# Substitutions in a minibinder against a DUF2620 domain-containing protein

The target was a DUF2620 domain-containing protein from Bacillales.

Target sequence: MIRIVIAGLQKDRIAKCVVAAGGDRVEATVTTDMDGAKKVKNGQADYYIGACNSGGGAALSIAIGLLGYGRCATVAKSGSKPDAQNIEALVSKGTIAFGIAEESIETAVAFIMDSLLKKHAT

Starting binder sequence: SDNDPVTKEEVRELFKGMKKILNAEMDKVLEKYPGLKDDFDELRREIEGLEELVIENKDEMFENVGELRKFIREAKQVYLDAIKAIVEKYLANQ

The two are predicted to dock like this:
């Protein structure tokens, strides 16, 4: 069971994408930036996904403050398309908090979930 | 000093400095690209919300002023990158 907290903008849209990709293998929790980051910090969730206008902003900033800069990344900046290989590399090196631009939610979440499901296979 | 406990006043002061830098950058961009006003107004509202969230949670987030200063530097960079990305998106859609 992969436990994912969802914060920032467009939370329901992100949650739909997470559940669609992960099915019974994921537990998606829609929450606030602070609560979501605290849950990951305390081991009550495994990953944090937050959207904002440009792939950064308040959701990612709170995650950085609580989880550390090296465990957080923007995976889809405004004006750029998400890159599946880059996202897989970030997951492989231990990224647990992902900032997403609103315009790229469906594609970015699909790539994040594909990488997480592969990492946590059996 | 960096080892001092975080006060509401220190959070306000450090955010004031950060906002001064970010607002100056956004204002400079708006002289060239006035069509970005709504995007930057939304970004400014997000920064105000972040400040209030930090004020409410300062004692849980930071053991001392040094940790707050580190957070402010990192948050400033997140928002500088956001400004750049917003400009790049705007120019790509011209």
């Amino acid at each position: 069971m992969i436990r994912i907290v969802i914060a920032g903008l467009q939370k329901d849209r992100i949650a739909k994408c997470v559940v669609a990709a992960g099915g019974d293998r994921v537990e998606a929790t829609v929450t606030t930036d602070m609560d979501g980051a605290k849950k990951v910090k305390n081991g009550q969730a495994d990953y944090y996904i937050g959207a904002c206008n440009s792939g950064g902003g308040a959701a990612l900033s709170i995650a950085i403050g609580l989880l550390g800069y090296g465990r957080c990344a923007t995976v889809a900046k405004s004006g750029s398309k998400p890159d599946a290989q880059n996202i897989e590399a970030l997951v492989s090196k231990g990224t647990i908090a992902f900032g997403i631009a609103e315009e790229s939610i469906e594609t970015a979440v699909a790539f994040i979930m594909d990488s997480l499901l592969k990492k946590h296979a059996t | 000093s960096d080892n001092d406990p975080v006060t509401k006043e220190e959070v306000r002061e450090l955010f004031k400095g950060m906002k001064k830098i970010l607002n100056a950058e956004m204002d400079k961009v708006l002289e060239k690209y006035p069509g970005l006003k709504d995007d930057f107004d939304e970004l400014r509202r997000e920064i105000e919300g972040l400040e209030e969230l930090v004020i409410e949670n300062k004692d849980e987030m930071f053991e001392n002023v040094g940790e707050l200063r580190k957070f402010i530097r990192e948050a400033k960079q997140v928002y500088l990158d956001a400004i750049k990305a917003i400009v790049e998106k705007y120019l790509a859609n011209q």

Every structure and every effect on binding described here was predicted by computation, and none was measured.

## Candidate 1: Y79F and A82E

Together, Y79F and A82E in the binder's helix 3 were expected to leave binding about the same. Phe79 kept its ring against target Gly57 but, lacking tyrosine's hydroxyl, lost a hydrogen bond to the backbone of target Ala58. Where Ala82 had only grazed target Ser54, Glu82 rested against it and hydrogen-bonded to the backbone of target Gly57. The loss and gain may have cancelled. The starting design remained the current lead.

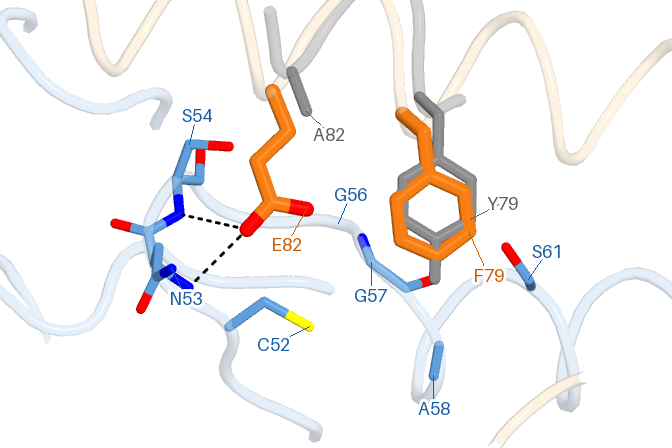
Y79F and A82E near target Ser54, Gly57 and Ala58, with old side chains in gray, new ones in orange and target residues in blue. Dashes in these pictures mark polar contacts in a single prediction; a bond that most other predictions lack is treated as absent in the text.

## Candidate 2: M61L and I86P

Pairing M61L in helix 2 with I86P in helix 3 was expected to hurt. Binder Met61 had lain against target Met34, while Ile86 had made no consistent contact. The candidate could not be placed reliably on the target, so its new contacts were unknown. Proline lacks the backbone NH that helices rely on and may have distorted helix 3, but neither substitution was tested alone. Both were dropped.

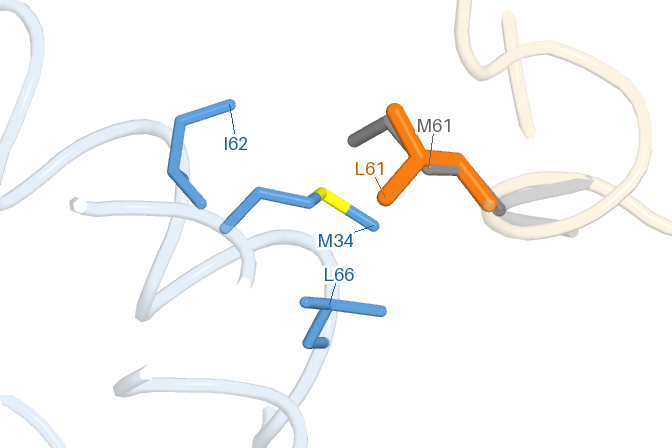
M61L, overlaid on the earlier design's pose, near target Met34, Ile62 and Leu66.

## Candidate 3: L43K and Y79F

The combination of L43K and Y79F was expected to help. In helix 2, Leu43 had lacked a stable partner, whereas the long, amine-tipped Lys43 hydrogen-bonded to Asn53 and the Gly56 backbone in a target loop. Phe79 again stayed against target Gly57 without the bond to Ala58. Elsewhere, binder Ile86 met target Ser54, and binder Met61 left target Met34.

Glycine-rich loops leave backbone groups accessible, so a donor such as lysine plausibly suited this site, although its effect was not isolated. This candidate became the current lead.

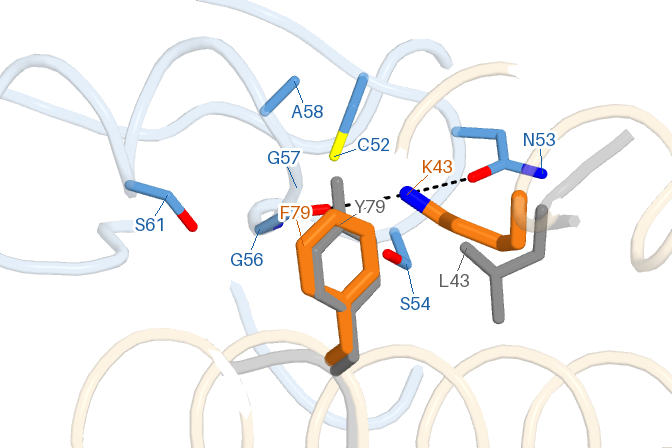
L43K and Y79F beside target Asn53, Gly56, Gly57 and Ala58.

## Candidate 4: E74Q

On its own, E74Q in helix 3 was expected to help. Gln74 lay against Ile64 and Tyr69 in a helical part of the target, just as Glu74 had, and binder Phe71 gained contact with target Ser61. Glutamine has nearly the shape of glutamate but no charge, so it may have been easier to shield from water beside these largely nonpolar side chains. The substitution was carried forward.

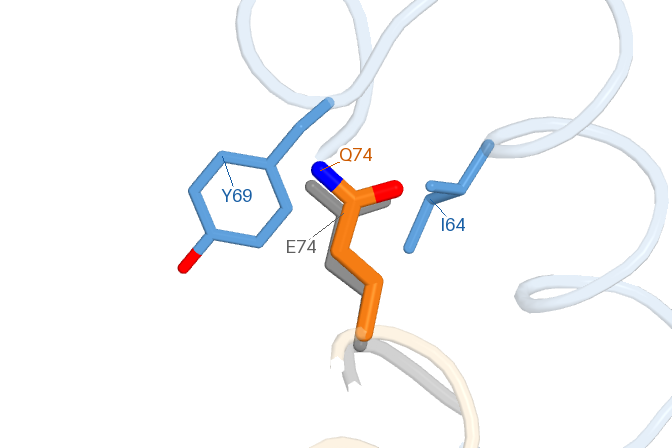
E74Q next to target Ile64 and Tyr69.

## Candidate 5: F71W

F71W, also in helix 3, was expected to help greatly. Phe71 had covered target Ser61 and Gly65. Trp71 kept both contacts, reached target Ile64 and hydrogen-bonded to the Ser61 backbone. Tryptophan offers a broader ring and an NH donor, a combination that probably suited a helix face left open by small side chains.

In addition, the backbone of binder Glu60 bonded to target Lys41 and binder Val78 reached target Leu60, while binder Leu50 lost contact with target Ser61. Trp71 joined the current lead.

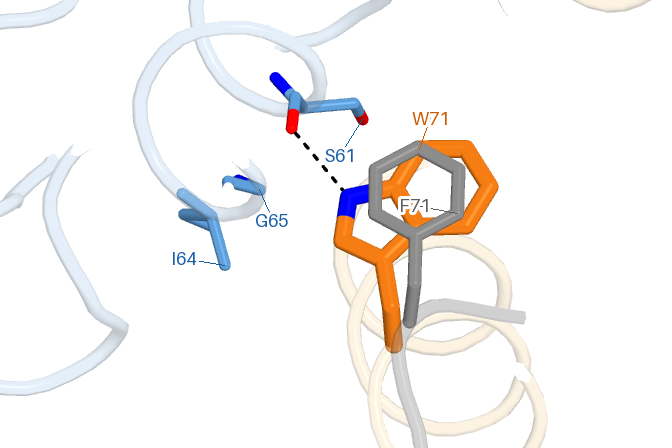
F71W with target Ser61, Ile64 and Gly65.

## Candidate 6: E46V and Q74E

Introducing E46V with Q74E was expected to hurt severely. Glu46 in helix 2 had nestled against target Gly57 and Ala58 and hydrogen-bonded to the Ala58 backbone, which a valine side chain cannot do. Q74E restored the charge whose removal had been favorable in candidate 4. Both could have contributed, but no trustworthy bound arrangement emerged to show how. The current lead stood.

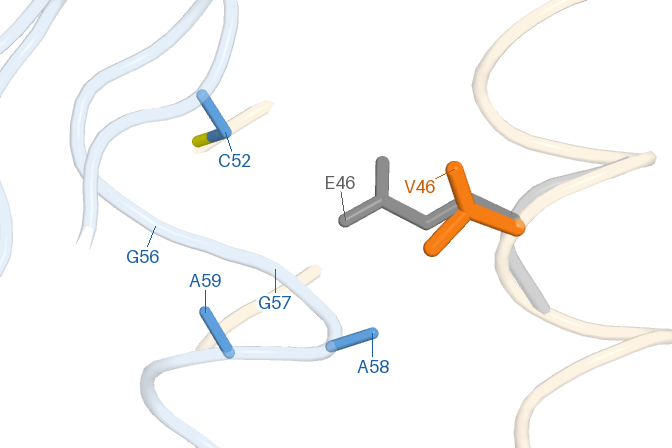
E46V, superimposed on the earlier design's pose, near target Cys52, Gly57 and Ala58.

## Candidate 7: E46I

The single substitution E46I was expected to hurt. Ile46 still touched target Ala58 but gave up the backbone hydrogen bond and the contact with target Gly57. Binder Lys43 also lost its bond to target Asn53. This suggested that the loop needed a hydrogen-bond acceptor here and that nonpolar contact was a poor replacement. Glu46 was retained.

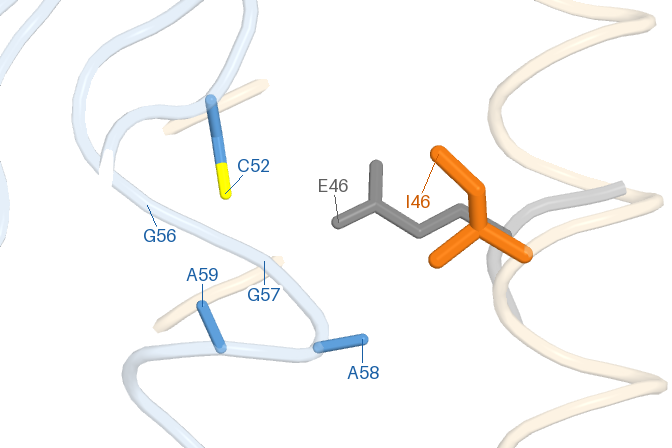
E46I facing target Cys52, Gly57 and Ala58.

## Candidate 8: K43L and V78I

Made together, K43L and V78I were expected to hurt. In the current lead, Lys43 hydrogen-bonded to target Asn53 and Ser54, whereas Leu43 merely brushed Asn53. In helix 3, Ile78 kept valine's contacts with target Gly56, Gly57 and Leu60, but binder Trp71 lost target Gly65 and binder Gln74 lost target Ile64. The missing polar bonds, the added bulk at position 78, or both may have been responsible. Neither substitution was kept.

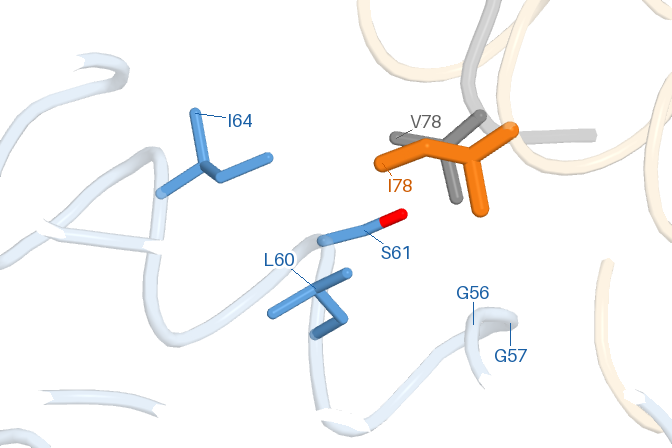
V78I among target Gly56, Gly57, Leu60 and Ile64.

## Candidate 9: E42N

E42N in helix 2 was expected to make little difference. Glu42 had hydrogen-bonded to target Asn53, and the shorter Asn42 found no lasting partner. That bond therefore seemed dispensable, perhaps because water could replace it at little cost. The current lead kept Glu42.

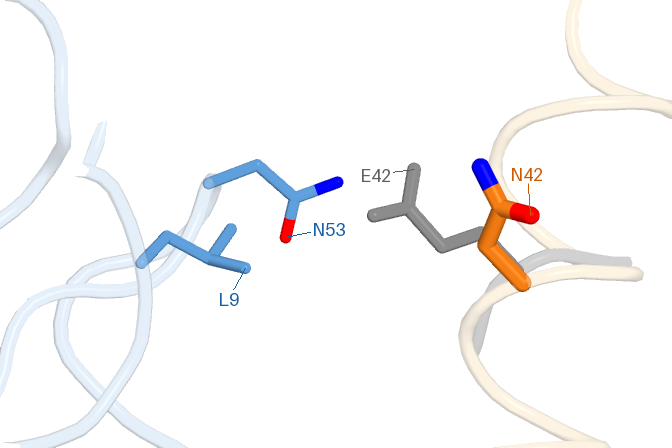
E42N near target Leu9 and Asn53.

## Candidate 10: M61L, Q74N and V78I

The trio M61L, Q74N and V78I was expected to hurt badly. Leu61 preserved the contacts that Met61 by then made with target Met34, Gly65 and Leu66. The shorter Asn74 reached target Tyr69 but no longer Ile64, and Ile78 retained target Gly56 while losing Gly57 and Leu60.

Hydrogen bonds from binder Asn57 to target Lys38 and from the binder's Glu60 backbone to target Lys41 also disappeared, as did Trp71's contact with target Gly65. Although binder Leu53 gained contact with target Ile62, the scattered losses suggested a poorer overall fit that could not be assigned to one substitution. The candidate was set aside.

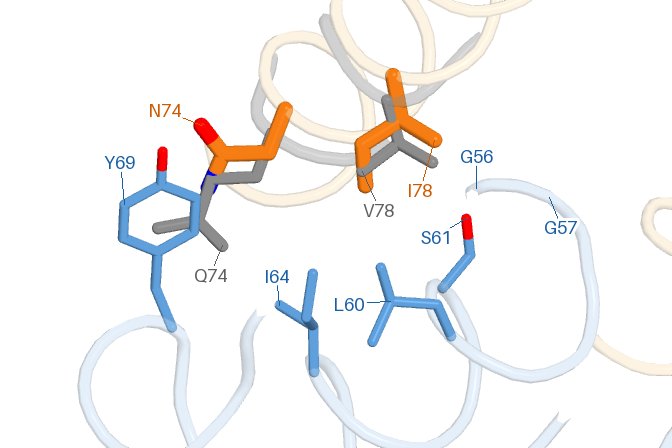
Q74N and V78I with target Gly56, Gly57, Leu60, Ile64 and Tyr69.

## Candidate 11: K89E

K89E, late in helix 3, was expected to hurt greatly. Lys89 had lain along target Ser78, Gly79 and Glu103, forming a salt bridge with the last. Glu89 kept only the Glu103 contact, now with negative charges facing each other. Exchanging attraction for repulsion was the likely cause, and Lys89 stayed.

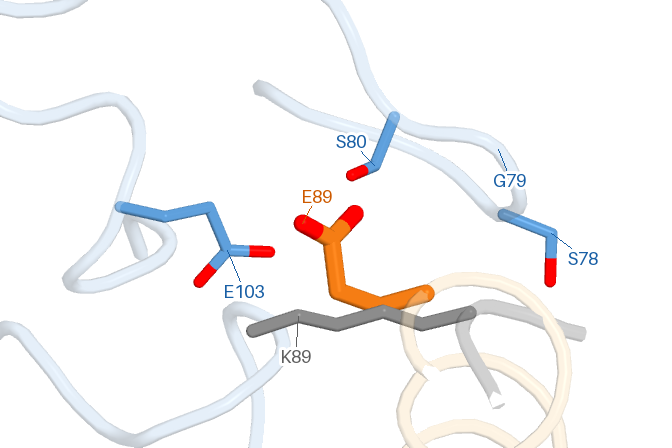
K89E beside target Ser78, Gly79 and Glu103.

## Candidate 12: L53T, A82E and A92K

As a set, L53T, A82E and A92K were expected to help. In helix 2, Leu53 had only skimmed target Met34 and Ile62, whereas Thr53 settled against Ile62. Replacing the small Ala82, Glu82 lay against target Ser54 and Gly55 and hydrogen-bonded to Ser54 and the backbones of Gly56 and Gly57. In helix 3, Lys92 bonded to the backbone of target Gly79, where Ala92 had offered no regular contact.

Binder Glu46 traded target Gly57 for Cys52, and binder Leu50 regained target Ser61. Meanwhile, binder Glu42 approached the like-charged target Glu102, and the hydrogen bonds from binder Asn57 and Glu60 to target Lys38 and Lys41 were lost.

A carboxylate is well suited to a loop's backbone NH groups, but A82E had brought no net gain in candidate 1, so its value may have depended on its surroundings. All three substitutions entered the current lead.

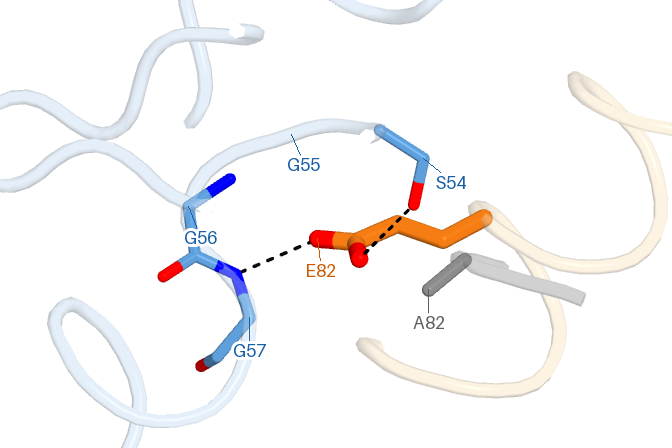
A82E at target Ser54, Gly55, Gly56 and Gly57.

## Candidate 13: M61K, V78N and D81Q

Combining M61K, V78N and D81Q was expected to hurt severely. Met61 had sat among the hydrophobic target residues Met34, Ile62 and Leu66. In helix 3, Val78 had touched target Gly57, and Asp81 had only just reached target Lys77. The candidate's position on the target was uncertain. Placing a charge in that hydrophobic patch was a plausible liability, though inseparable from the other substitutions. None was adopted.

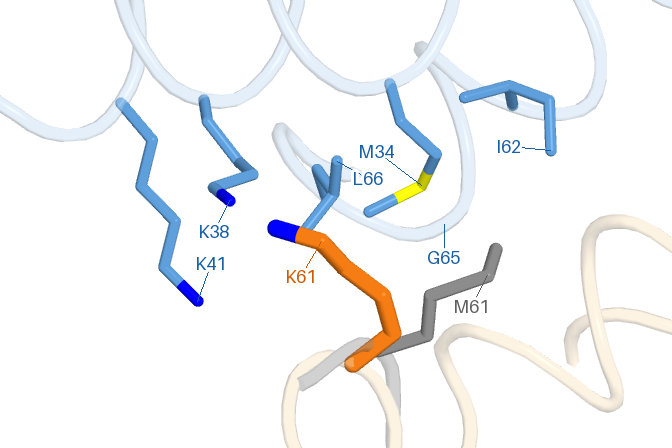
M61K, mapped onto the earlier design's pose, near target Met34, Ile62 and Leu66.

## Candidate 14: E46L, M61Y and K89H

Taken together, E46L, M61Y and K89H were expected to hurt a great deal. No dependable complex was obtained, leaving only the old contacts as a guide. Leucine could not reproduce Glu46's bond to the target Ala58 backbone. Tyrosine may have fitted poorly where flexible Met61 had met target Met34, Ile62 and Leu66. Histidine, shorter than lysine and mostly neutral, was unlikely to sustain the salt bridge to target Glu103. The current lead was unchanged.

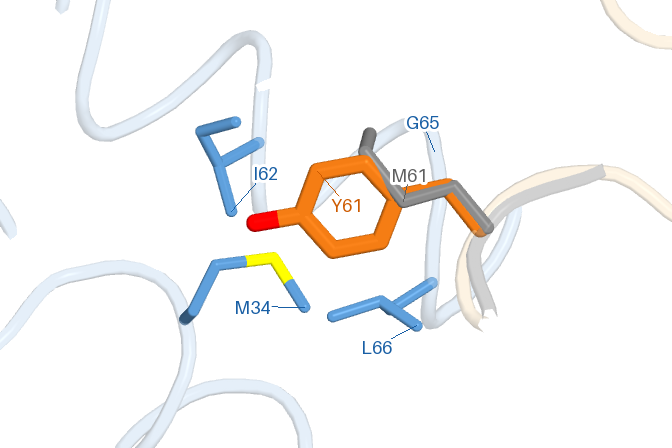
M61Y, placed in the earlier design's pose, with target Met34, Ile62, Gly65 and Leu66.

## Candidate 15: Q74I

By itself, Q74I was expected to hurt. Ile74 touched target Ile64 and Tyr69 as glutamine had, so the local contacts did not explain the result. Farther off, binder Met61 lost target Ile62 and binder Val78 lost target Gly57, while binder Glu46 and Lys89 gained contact with target Gly57 and Glu103, respectively. The branched side chain may have shifted the fit. Gln74 was kept.

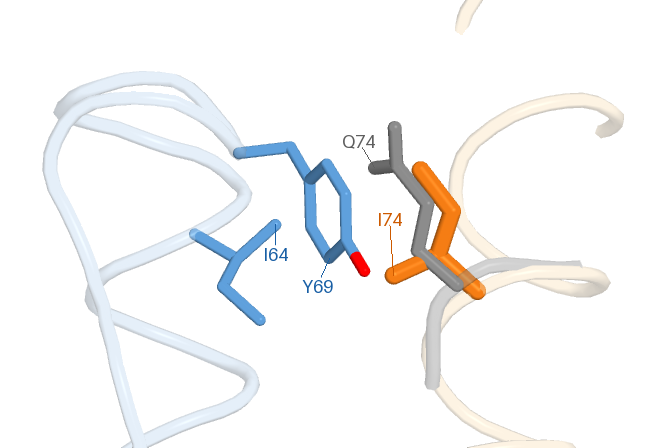
Q74I alongside target Ile64 and Tyr69.

## Candidate 16: E82Q

The substitution E82Q was expected to hurt. Gln82 kept the hydrogen bond to target Ser54 and still lay against Ser54 and Gly55, but it bonded to the backbone of Gly55 instead of Gly56 and Gly57. Binder Glu46 moved from target Cys52 back to Gly57, and binder Glu42 was no longer close to target Glu102. Because the old and new side chains are similar in size, the result suggested that this loop preferred a carboxylate to an amide. Glu82 remained.

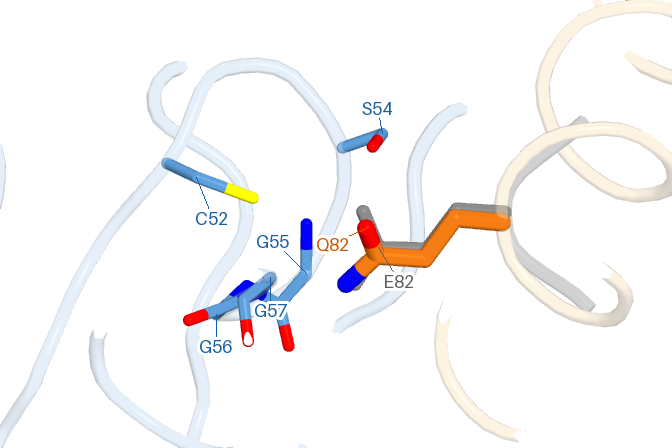
E82Q by target Ser54, Gly55, Gly56 and Gly57.

## Candidate 17: E42H and E46I

E42H coupled with E46I was expected to hurt badly. His42 lost glutamate's hydrogen bond to target Asn53, Ile46 lost the bond to the target Ala58 backbone, and each kept only a glancing contact with that partner. Binder Leu50, Met61 and Phe79 also parted from target Ser61, Ile62 and Ala58, respectively. Removing the negative charge near target Glu102 evidently did not compensate. E46I had been unfavorable alone in an earlier design, but the share due to E42H was unknown. Both were rejected.

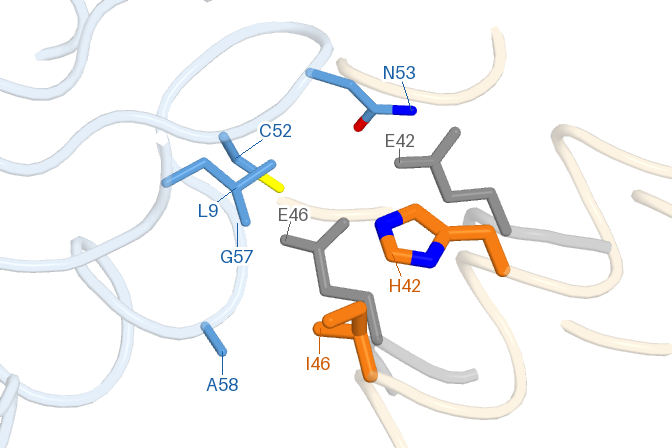
E42H and E46I near target Cys52, Asn53 and Ala58.

## The final design

Candidate 12 was the best design overall. It carried L43K, L53T, F71W, E74Q, Y79F, A82E and A92K, and was predicted to bind far better than the starting design, through a confidently modelled interface.

Final binder sequence: SDNDPVTKEEVRELFKGMKKILNAEMDKVLEKYPGLKDDFDEKRREIEGLEETVIENKDEMFENVGELRKWIRQAKQVFLDEIKAIVEKYLKNQ

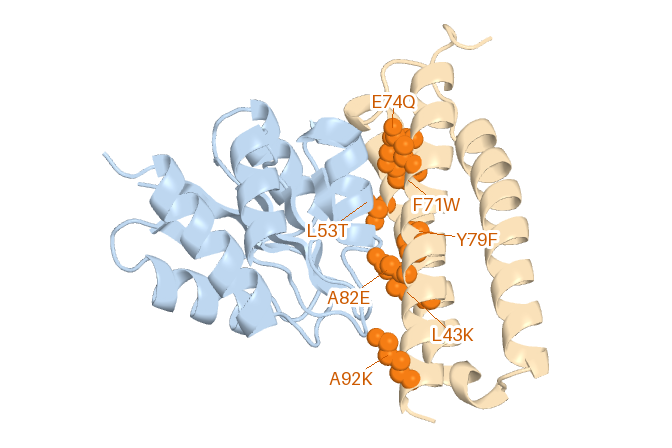
The whole final complex, with the target in pale blue, the binder in pale orange and side chains that differ from the start as orange spheres.

## What the target wanted from a binder

Binder helices 2 and 3 carried the interface. Along the target's glycine-rich stretch from Asn53 to Ala58, the predictions favored long, charged side chains that could form hydrogen bonds. Single substitutions supported binder Glu46 and Glu82, while the evidence for Lys43 came from paired changes. Binder Val78 and Phe79 supplied nonpolar contact alongside them, and position 42 tolerated asparagine.

On the target's helical surface, the predictions favored tryptophan at binder position 71, with its broad ring and backbone hydrogen bond, and neutral glutamine at 74 over glutamate or isoleucine. Binder Met61 occupied the hydrophobic patch of target Met34, Ile62 and Leu66. Every candidate that replaced Met61 or Val78 fared worse, though always with other substitutions present. Opposite target Glu103, the predictions strongly favored positive Lys89 over glutamate. Binder Thr53 and Lys92 added contacts whose individual worth was untested.

The predictions argued against nonpolar residues at binder position 46, removal of the charge at 82 and a negative charge at 74 or 89. Less directly, they also disfavored a charge at 61 and proline within helix 3.